Target, the DHHA1 domain-containing protein of Helicobacter pylori (its residues carry no prefix): MGISGLVANNFLKKYSFNRSLCIYRDNKDGYGGSARGDRNFLSQIKTIPLIQAGGHEEAFGLSFAKEDFKKVIKSLQAL

Starting antibody Fv (heavy chain H:, light chain L:, each numbered sequentially): VH: QVQLVESGGGVVQPGGSLRLSCAASGFTFSKHNMHWVRQVPGKGLEWVAIIRFAGGDQYYADSVQGRFTISRDNSKKTLFLRMNSLRAEDTAVYYCAKERRYSRALDYWGQGTLVTVSS VL: DIQMTQSPSTLSASVGDRVTITCRASQGIYSYLAWYQQKPGKAPKLLIYKASKLESGVPSRFSGSGSGTEFTLTITSLQPEDFATYYCQQGLGLYTFGQGTKVEIK

Predicted structure:
Amino acid sequence: MGISGLVANNFLKKYSFNRSLCIYRDNKDGYGGSARGDRNFLSQIKTIPLIQAGGHEEAFGLSFAKEDFKKVIKSLQAL
Amino acid sequence: QVQLVESGGGVVQPGGSLRLSCAASGFTFSKHNMHWVRQVPGKGLEWVAIIRFAGGDQYYADSVQGRFTISRDNSKKTLFLRMNSLRAEDTAVYYCAKERRYSRALDYWGQGTLVTVSS
Amino acid sequence: DIQMTQSPSTLSASVGDRVTITCRASQGIYSYLAWYQQKPGKAPKLLIYKASKLESGVPSRFSGSGSGTEFTLTITSLQPEDFATYYCQQGLGLYTFGQGTKVEIK
Repeated sequence: MGISGLVANNFLKKYSFNRSLCIYRDNKDGYGGSARGDRNFLSQIKTIPLIQAGGHEEAFGLSFAKEDFKKVIKSLQAL
Repeated sequence: QVQLVESGGGVVQPGGSLRLSCAASGFTFSKHNMHWVRQVPGKGLEWVAIIRFAGGDQYYADSVQGRFTISRDNSKKTLFLRMNSLRAEDTAVYYCAKERRYSRALDYWGQGTLVTVSS
Repeated sequence: DIQMTQSPSTLSASVGDRVTITCRASQGIYSYLAWYQQKPGKAPKLLIYKASKLESGVPSRFSGSGSGTEFTLTITSLQPEDFATYYCQQGLGLYTFGQGTKVEIK
């Protein structure tokens, strides 16, 4: 069961027991985020062209520009 | 002030190997994606490789995939390009470049280092 | 792979001219397009990022427009220092440069 929502201007989503992500405002230009998962989860995130993502198999980061927030969140909710 | 200084270029025979370095200063190196871009004499710019700041994922142009390796040492603020199985078409000036965050544009470039592959 | 096509390849102009360079992407890239200026023997210099945002220190006679697949760099009053080669670059699907546009003195 997935959990998602906006908490203090952050986006939090738990896709499954082993897959989750947190997105936060980095600065006026964009958003950063951290995720827990596996190589397949990272690969899924990388299919979203507006996201730049990378890191370790079980723990990785992501980022995107502020102008893309609405589209990115919609894409992340549809995973 | 941002500075990027490439080194390690030179003349090498086809099939040879070479390692380029780029010393970075004036910005938080560990928070920026870093690139190599090359320019063959008389030709335009060709993107070569990126290494991302988060987790160090690497991506390459098809023309160098499997032959070149981009890497970084964040503690030494240094970017590297190891080039193996060099070909004549790899002859170019190689630039180190810094990505401007959230723009996917290259806001600072080094002076370039010349790599010549000839027999 | 996203191809970037610039036009024209070469452009002859006089000081004071309005110069327009076009860059076309093989698929939509939103606004992830940058423009660079390069003079002989020098590294490229970023002019415009995110299609229309002027990099710090770049003269206001430079401007960029467009989104999706078609983009334009405009120099509203060409100066002697603007004779150079200009490149566009997309950053949505990895990174690809256009082939360049050489702006020459007429």

All structures and binding effects here are model predictions, and experiments might show something different.

## Mutant 1

Q: H:R52, in CDR-H2, rests against target Q52 and hydrogen-bonds to the A53 backbone. Where is H:R52W predicted to land relative to the parent, the best design so far?

A: On par, so the parent stays. Tryptophan gives up the hydrogen bond but covers Q52, A53 and G54, while H:R100 gains a salt bridge to D29 and nears like-charged K28. Gains and losses probably cancel.

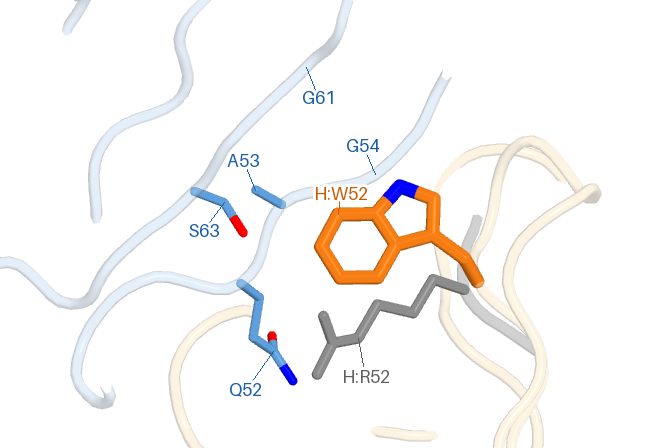
H:R52W by target Q52, A53 and G54, with the old side chain gray, the new one orange and the target blue. Dashes in these pictures mark polar contacts in a single prediction; some don't hold up in repeat predictions, and the text doesn't count them.

## Mutant 2

Q: H:A54 grazes target G54 and G55, and L:Y95, in CDR-L3, hydrogen-bonds to Q52. Does H:A54V/L:Y95D weaken or strengthen predicted binding?

A: It weakens it greatly and is dropped. No reliable complex emerges. A short, charged aspartate may fail to reach Q52, but the two effects cannot be separated.

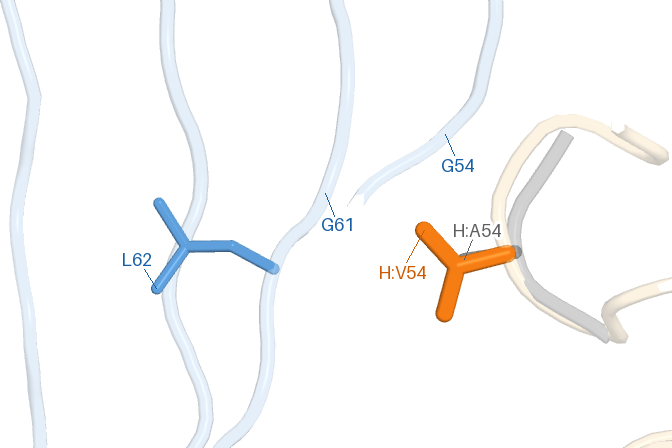
H:A54V laid onto the parent's pose, near target G54, G61 and L62.

## Mutant 3

Q: H:Y59 hydrogen-bonds to K46. L:Y32, in CDR-L1, lies against L50 and D68 and hydrogen-bonds to the latter. Would you expect H:Y59Q/L:Y32P to loosen the binder's hold?

A: Yes, the predicted hold is far looser, and the parent stays. The mutant has no trustworthy placement. Proline lacks tyrosine's ring and hydroxyl and could distort the loop, though the glutamine may contribute too.

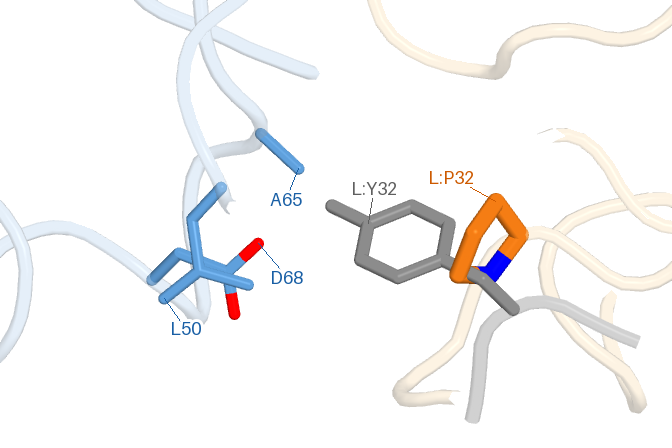
L:Y32P beside target L50, A65 and D68.

## Mutant 4

Q: H:D57 forms a salt bridge with K46, touches G54 and hydrogen-bonds to the G55 backbone, while H:Y59 also bonds to K46. How does H:D57Y/H:Y59F change modelled binding?

A: It leaves binding about as is and is not kept. Both polar links to K46 go, but H:Y57 retains the G55 bond and spreads over L42, K46 and A53 through G55. H:N33 also gains a bond to Q52. These additions may offset the losses.

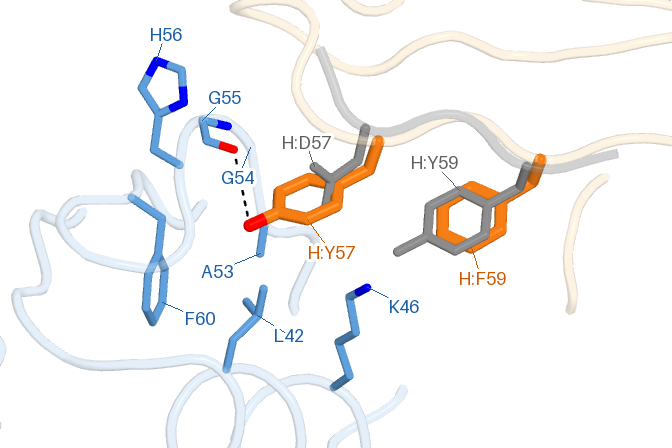
H:D57Y/H:Y59F around target L42, K46, G54 and G55.

## Mutant 5

Q: L:Y30 leans on L50 and K71. Is L:Y30W worth synthesizing for tighter binding?

A: No, it is predicted to bind far worse. Tryptophan meets the same two residues, so the contacts do not explain the drop. The larger ring may simply fit poorly.

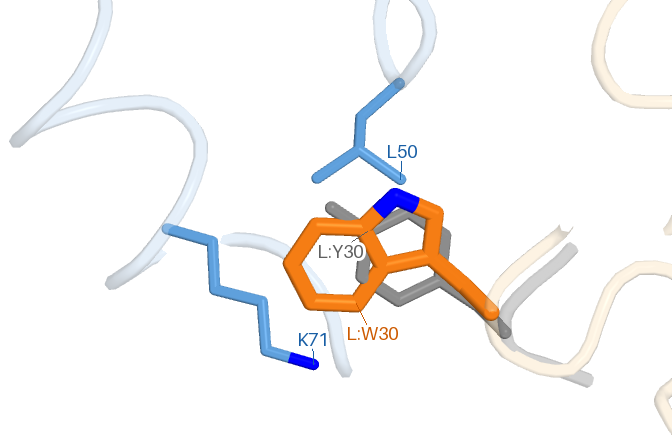
L:Y30W next to target L50 and K71.

## Mutant 6

Q: H:R52 contacts target Q52 and A53, and H:D57 engages K46, G54 and G55. Where does H:R52W/H:D57E land in predicted binding?

A: Level with the parent, which stays. The backbone hydrogen bonds to A53 and G55 disappear, but glutamate keeps the K46 salt bridge and tryptophan covers Q52 through G54, which seems to be enough.

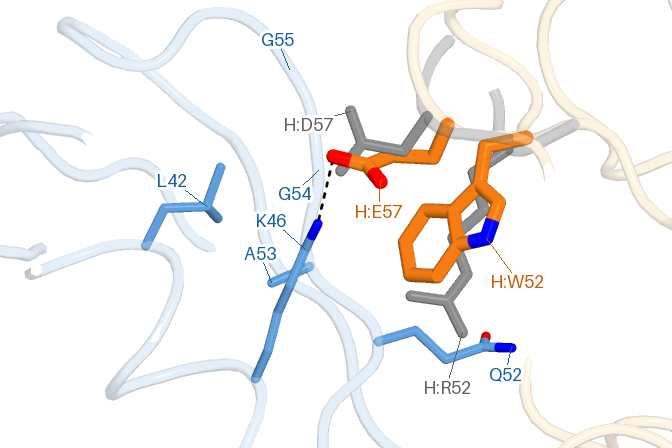
H:R52W/H:D57E near target K46, Q52, A53 and G54.

## Mutant 7

Q: H:R52 touches target Q52 and bonds to A53, while H:A54 only brushes G54 and G55. Does H:R52Y/H:A54Y weaken or strengthen modelled binding?

A: It strengthens it, and this becomes the parent. H:Y52 lies on Q52 and A53. H:Y54 reaches G54, G61, L62 and S63, hydrogen-bonding to the L62 backbone, and H:N33 gains a bond to Q52. Filling space beside these strands may help, though neither mutation can take sole credit.

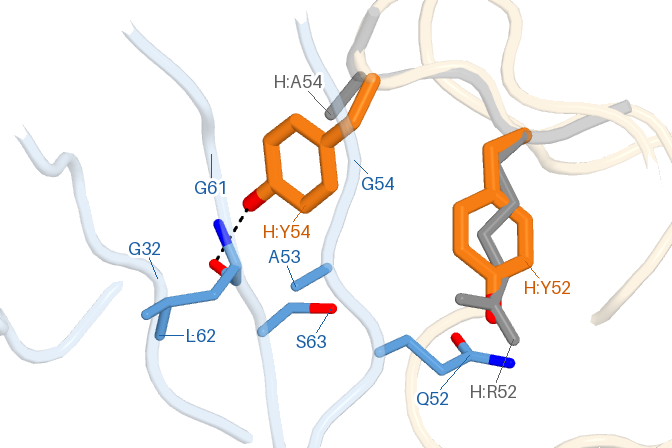
H:R52Y/H:A54Y against target Q52, A53, G61 and L62.

## Mutant 8

Q: H:Y54 covers G54 and G61 through S63, bonding to L62. H:R104, in CDR-H3, touches Q52 and hydrogen-bonds to the backbone of P49 and L50. Would you expect H:Y54F/H:R104L to loosen the hold?

A: Yes, sharply in the model, so it is discarded. Phenylalanine still lies along the strands and leucine still meets Q52, but neither makes the hydrogen bonds. Losing arginine's backbone grip is a plausible cause, although it is not isolated here.

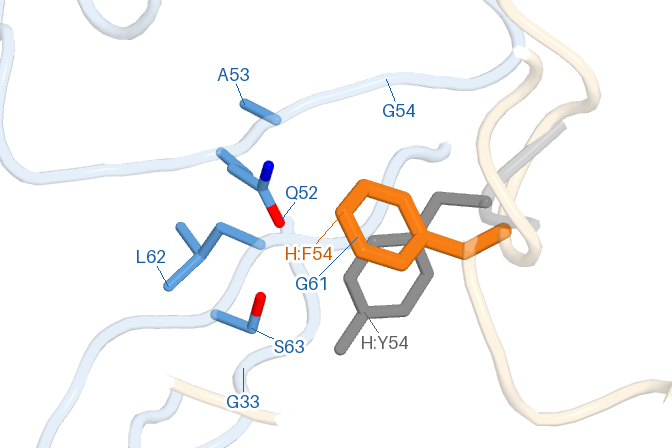
H:Y54F near target Q52, G54, G61 and L62.

## Mutant 9

Q: H:D57 pairs with K46. H:Y102, in CDR-H3, hydrogen-bonds to D26 and nestles among D29 through Y31 and S63 through A65. How does H:D57K/H:Y102M change predicted binding?

A: It erodes binding severely and is dropped. No dependable binding arrangement is found. Lysine would put a positive charge by K46, and methionine lacks the ring and hydroxyl that suit the D26 site. Either could be responsible.

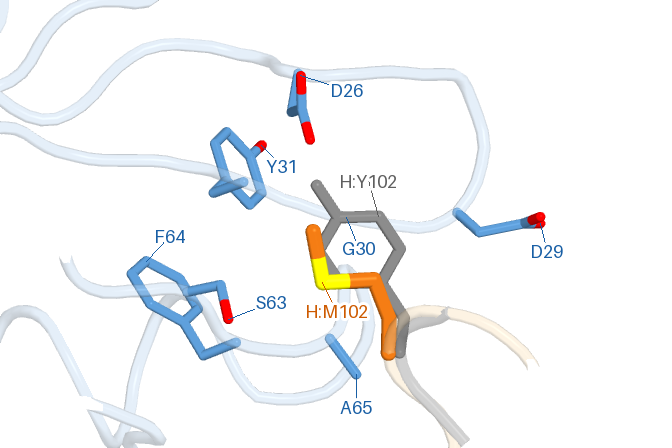
H:Y102M amid target D26, Y31, F64 and A65.

## Mutant 10

Q: H:Y54 contacts G54, G61, L62 and S63, with a hydrogen bond to the L62 backbone. Is H:Y54V worth synthesizing for tighter binding?

A: Yes, it is predicted to bind better and becomes the parent. Valine touches only G61, so contacts alone do not explain the gain. A compact side chain may sit more comfortably there. The result also points suspicion toward L:Y95D in mutant 2 and H:R104L in mutant 8.

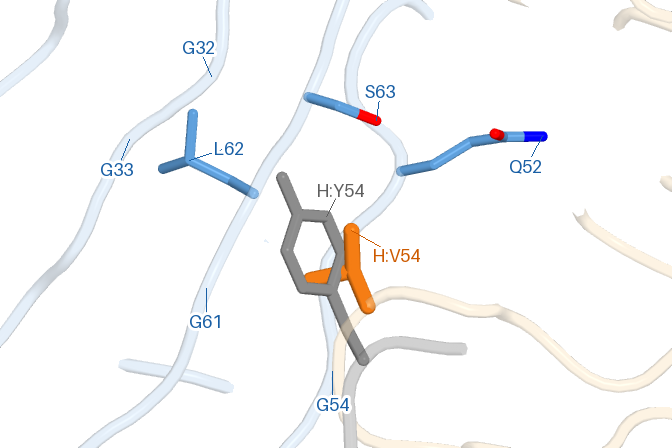
H:Y54V beside target G54, G61 and L62.

## Mutant 11

Q: H:N33, in CDR-H1, hydrogen-bonds to target Q52, and H:Y59 to K46. Where does H:N33L/H:Y59F land in the predictions?

A: Far below the parent, which stays. Both new side chains only skim their partners, and H:V54 and H:D57 lose some packing, although H:E99 picks up a bond to Q52. H:Y59F was tolerated in mutant 4, in different company, so leucine beside polar Q52 is the likelier problem.

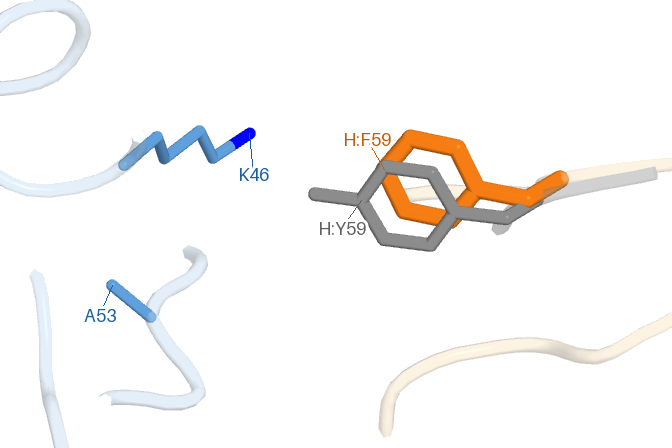
H:Y59F near target K46 and A53.

## Mutant 12

Q: H:D57 holds K46 by a salt bridge, touches G54 and bonds to the G55 backbone. Does H:D57E weaken or strengthen predicted binding?

A: Neither, and aspartate stays. Glutamate keeps the salt bridge and G54 contact, and H:V54 now reaches A53. The G55 bond and the H:Y59 bond to K46 both vanish, suggesting that neither is essential.

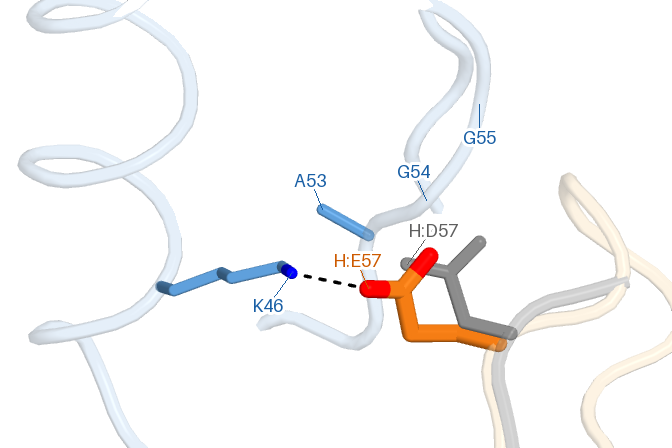
H:D57E by target K46, G54 and G55.

## Mutant 13

Q: H:Y52 rests on target Q52 and A53, while L:L94, in CDR-L3, makes no lasting contact. Would you expect H:Y52Q/L:L94K to loosen the hold?

A: No, the modelled hold tightens, and both mutations enter the parent. Glutamine restores the A53 backbone hydrogen bond that arginine made, and H:V54 gains contact with A53. A slim, neutral donor may suit this strand. L:K94 has no consistent target partner, but an indirect contribution remains possible.

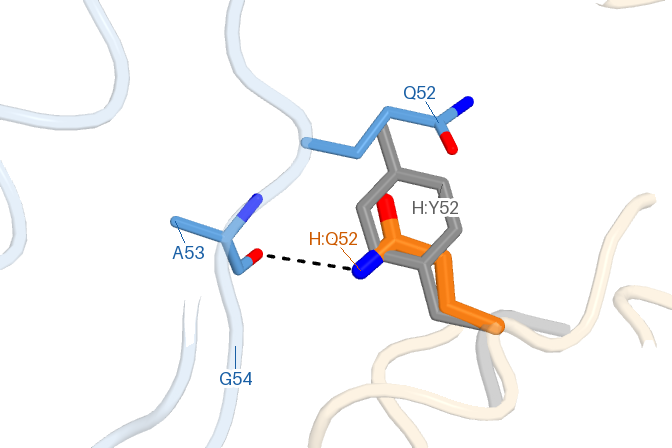
H:Y52Q alongside target Q52, A53 and G54.

## Mutant 14

Q: L:Y32 sits against L50 and D68 and hydrogen-bonds to D68. How does L:Y32F change computed binding?

A: It reduces binding, so tyrosine stays. The ring still meets L50, but the D68 contact is gone and L:Y30 loses K71. Since only a hydroxyl was removed, its bond to D68 probably steadies this loop against the target.

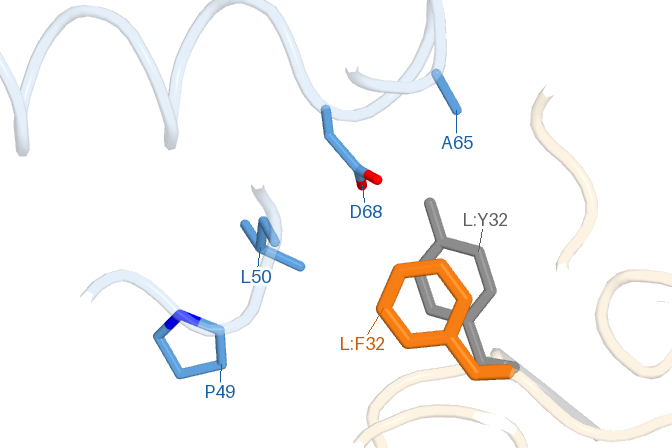
L:Y32F next to target L50 and D68.

## Mutant 15

Q: H:R104 bonds to the backbone of P49 and L50 and lies against Q52. Is H:R104N worth synthesizing for tighter binding?

A: No, predicted binding is much worse, with no credible docked structure. Asparagine can donate hydrogen bonds but is probably too short to reach those backbone carbonyls, and it lacks arginine's charge.

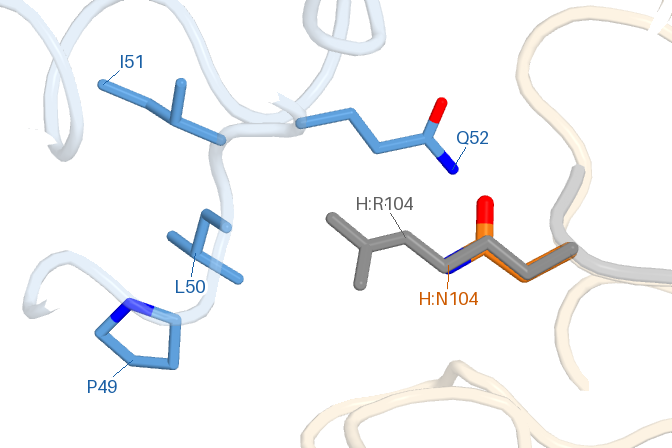
H:R104N near target P49, L50 and Q52.

## Mutant 16

Q: H:G55 lightly touches target G54 and G55, and L:Y32 contacts L50 and bonds to D68. Where does H:G55K/L:Y32F land in predicted binding?

A: Far below the parent, which stays. Lysine reaches G54, G55 and F60, but H:Q52 loses its A53 bond and H:V54 loses A53 and L62. L:F32 again misses D68, though L:K50 now pairs with it. The drop exceeds that of L:Y32F alone, suggesting that lysine unsettles CDR-H2.

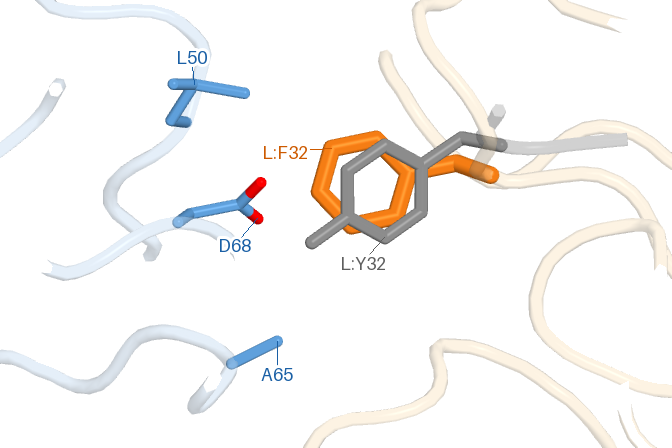
L:Y32F by target L50, A65 and D68.

## What the target wants

The best design is mutant 13, which carries H:R52Q/H:A54V/L:L94K relative to the start and is predicted to bind far better.

Its sequence: VH: QVQLVESGGGVVQPGGSLRLSCAASGFTFSKHNMHWVRQVPGKGLEWVAIIQFVGGDQYYADSVQGRFTISRDNSKKTLFLRMNSLRAEDTAVYYCAKERRYSRALDYWGQGTLVTVSS VL: DIQMTQSPSTLSASVGDRVTITCRASQGIYSYLAWYQQKPGKAPKLLIYKASKLESGVPSRFSGSGSGTEFTLTITSLQPEDFATYYCQQGLGKYTFGQGTKVEIK

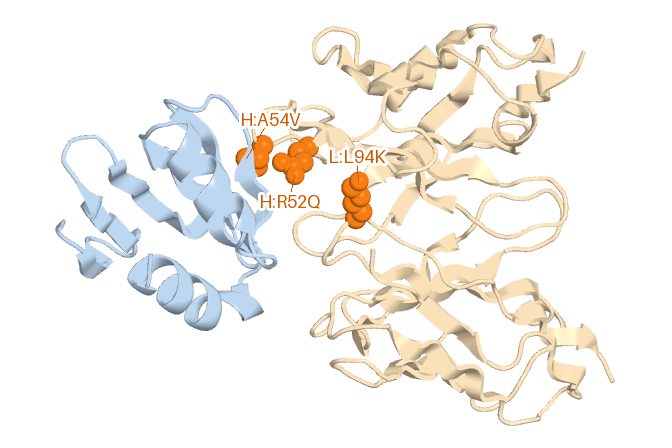
The whole final complex, with the target pale blue, the binder pale orange and the changed side chains as orange spheres.

The predictions favor a long, positive donor, arginine, at H:104 for the P49 and L50 backbone. They also favor tyrosine at L:32 for D68 and at L:30 for L50 and K71. Along the target's strands they prefer compact valine at H:54, with glutamine at H:52 bonding to A53. Near K46 there is more freedom, as H:57 accepts either acid, or tyrosine alongside H:F59.

H:Y102 at D26, and H:N33 and L:Y95 at Q52, look worth keeping, though each was changed only in a pair. The salt bridges from H:R101 to D26 and from L:K50 and L:K53 to E67 persist but were not tested.

The predictions argue against shortening H:R104, enlarging L:Y30 or removing the L:Y32 hydroxyl. Less certainly, they also disfavor lysine at H:55 or H:57 and a nonpolar side chain at H:33.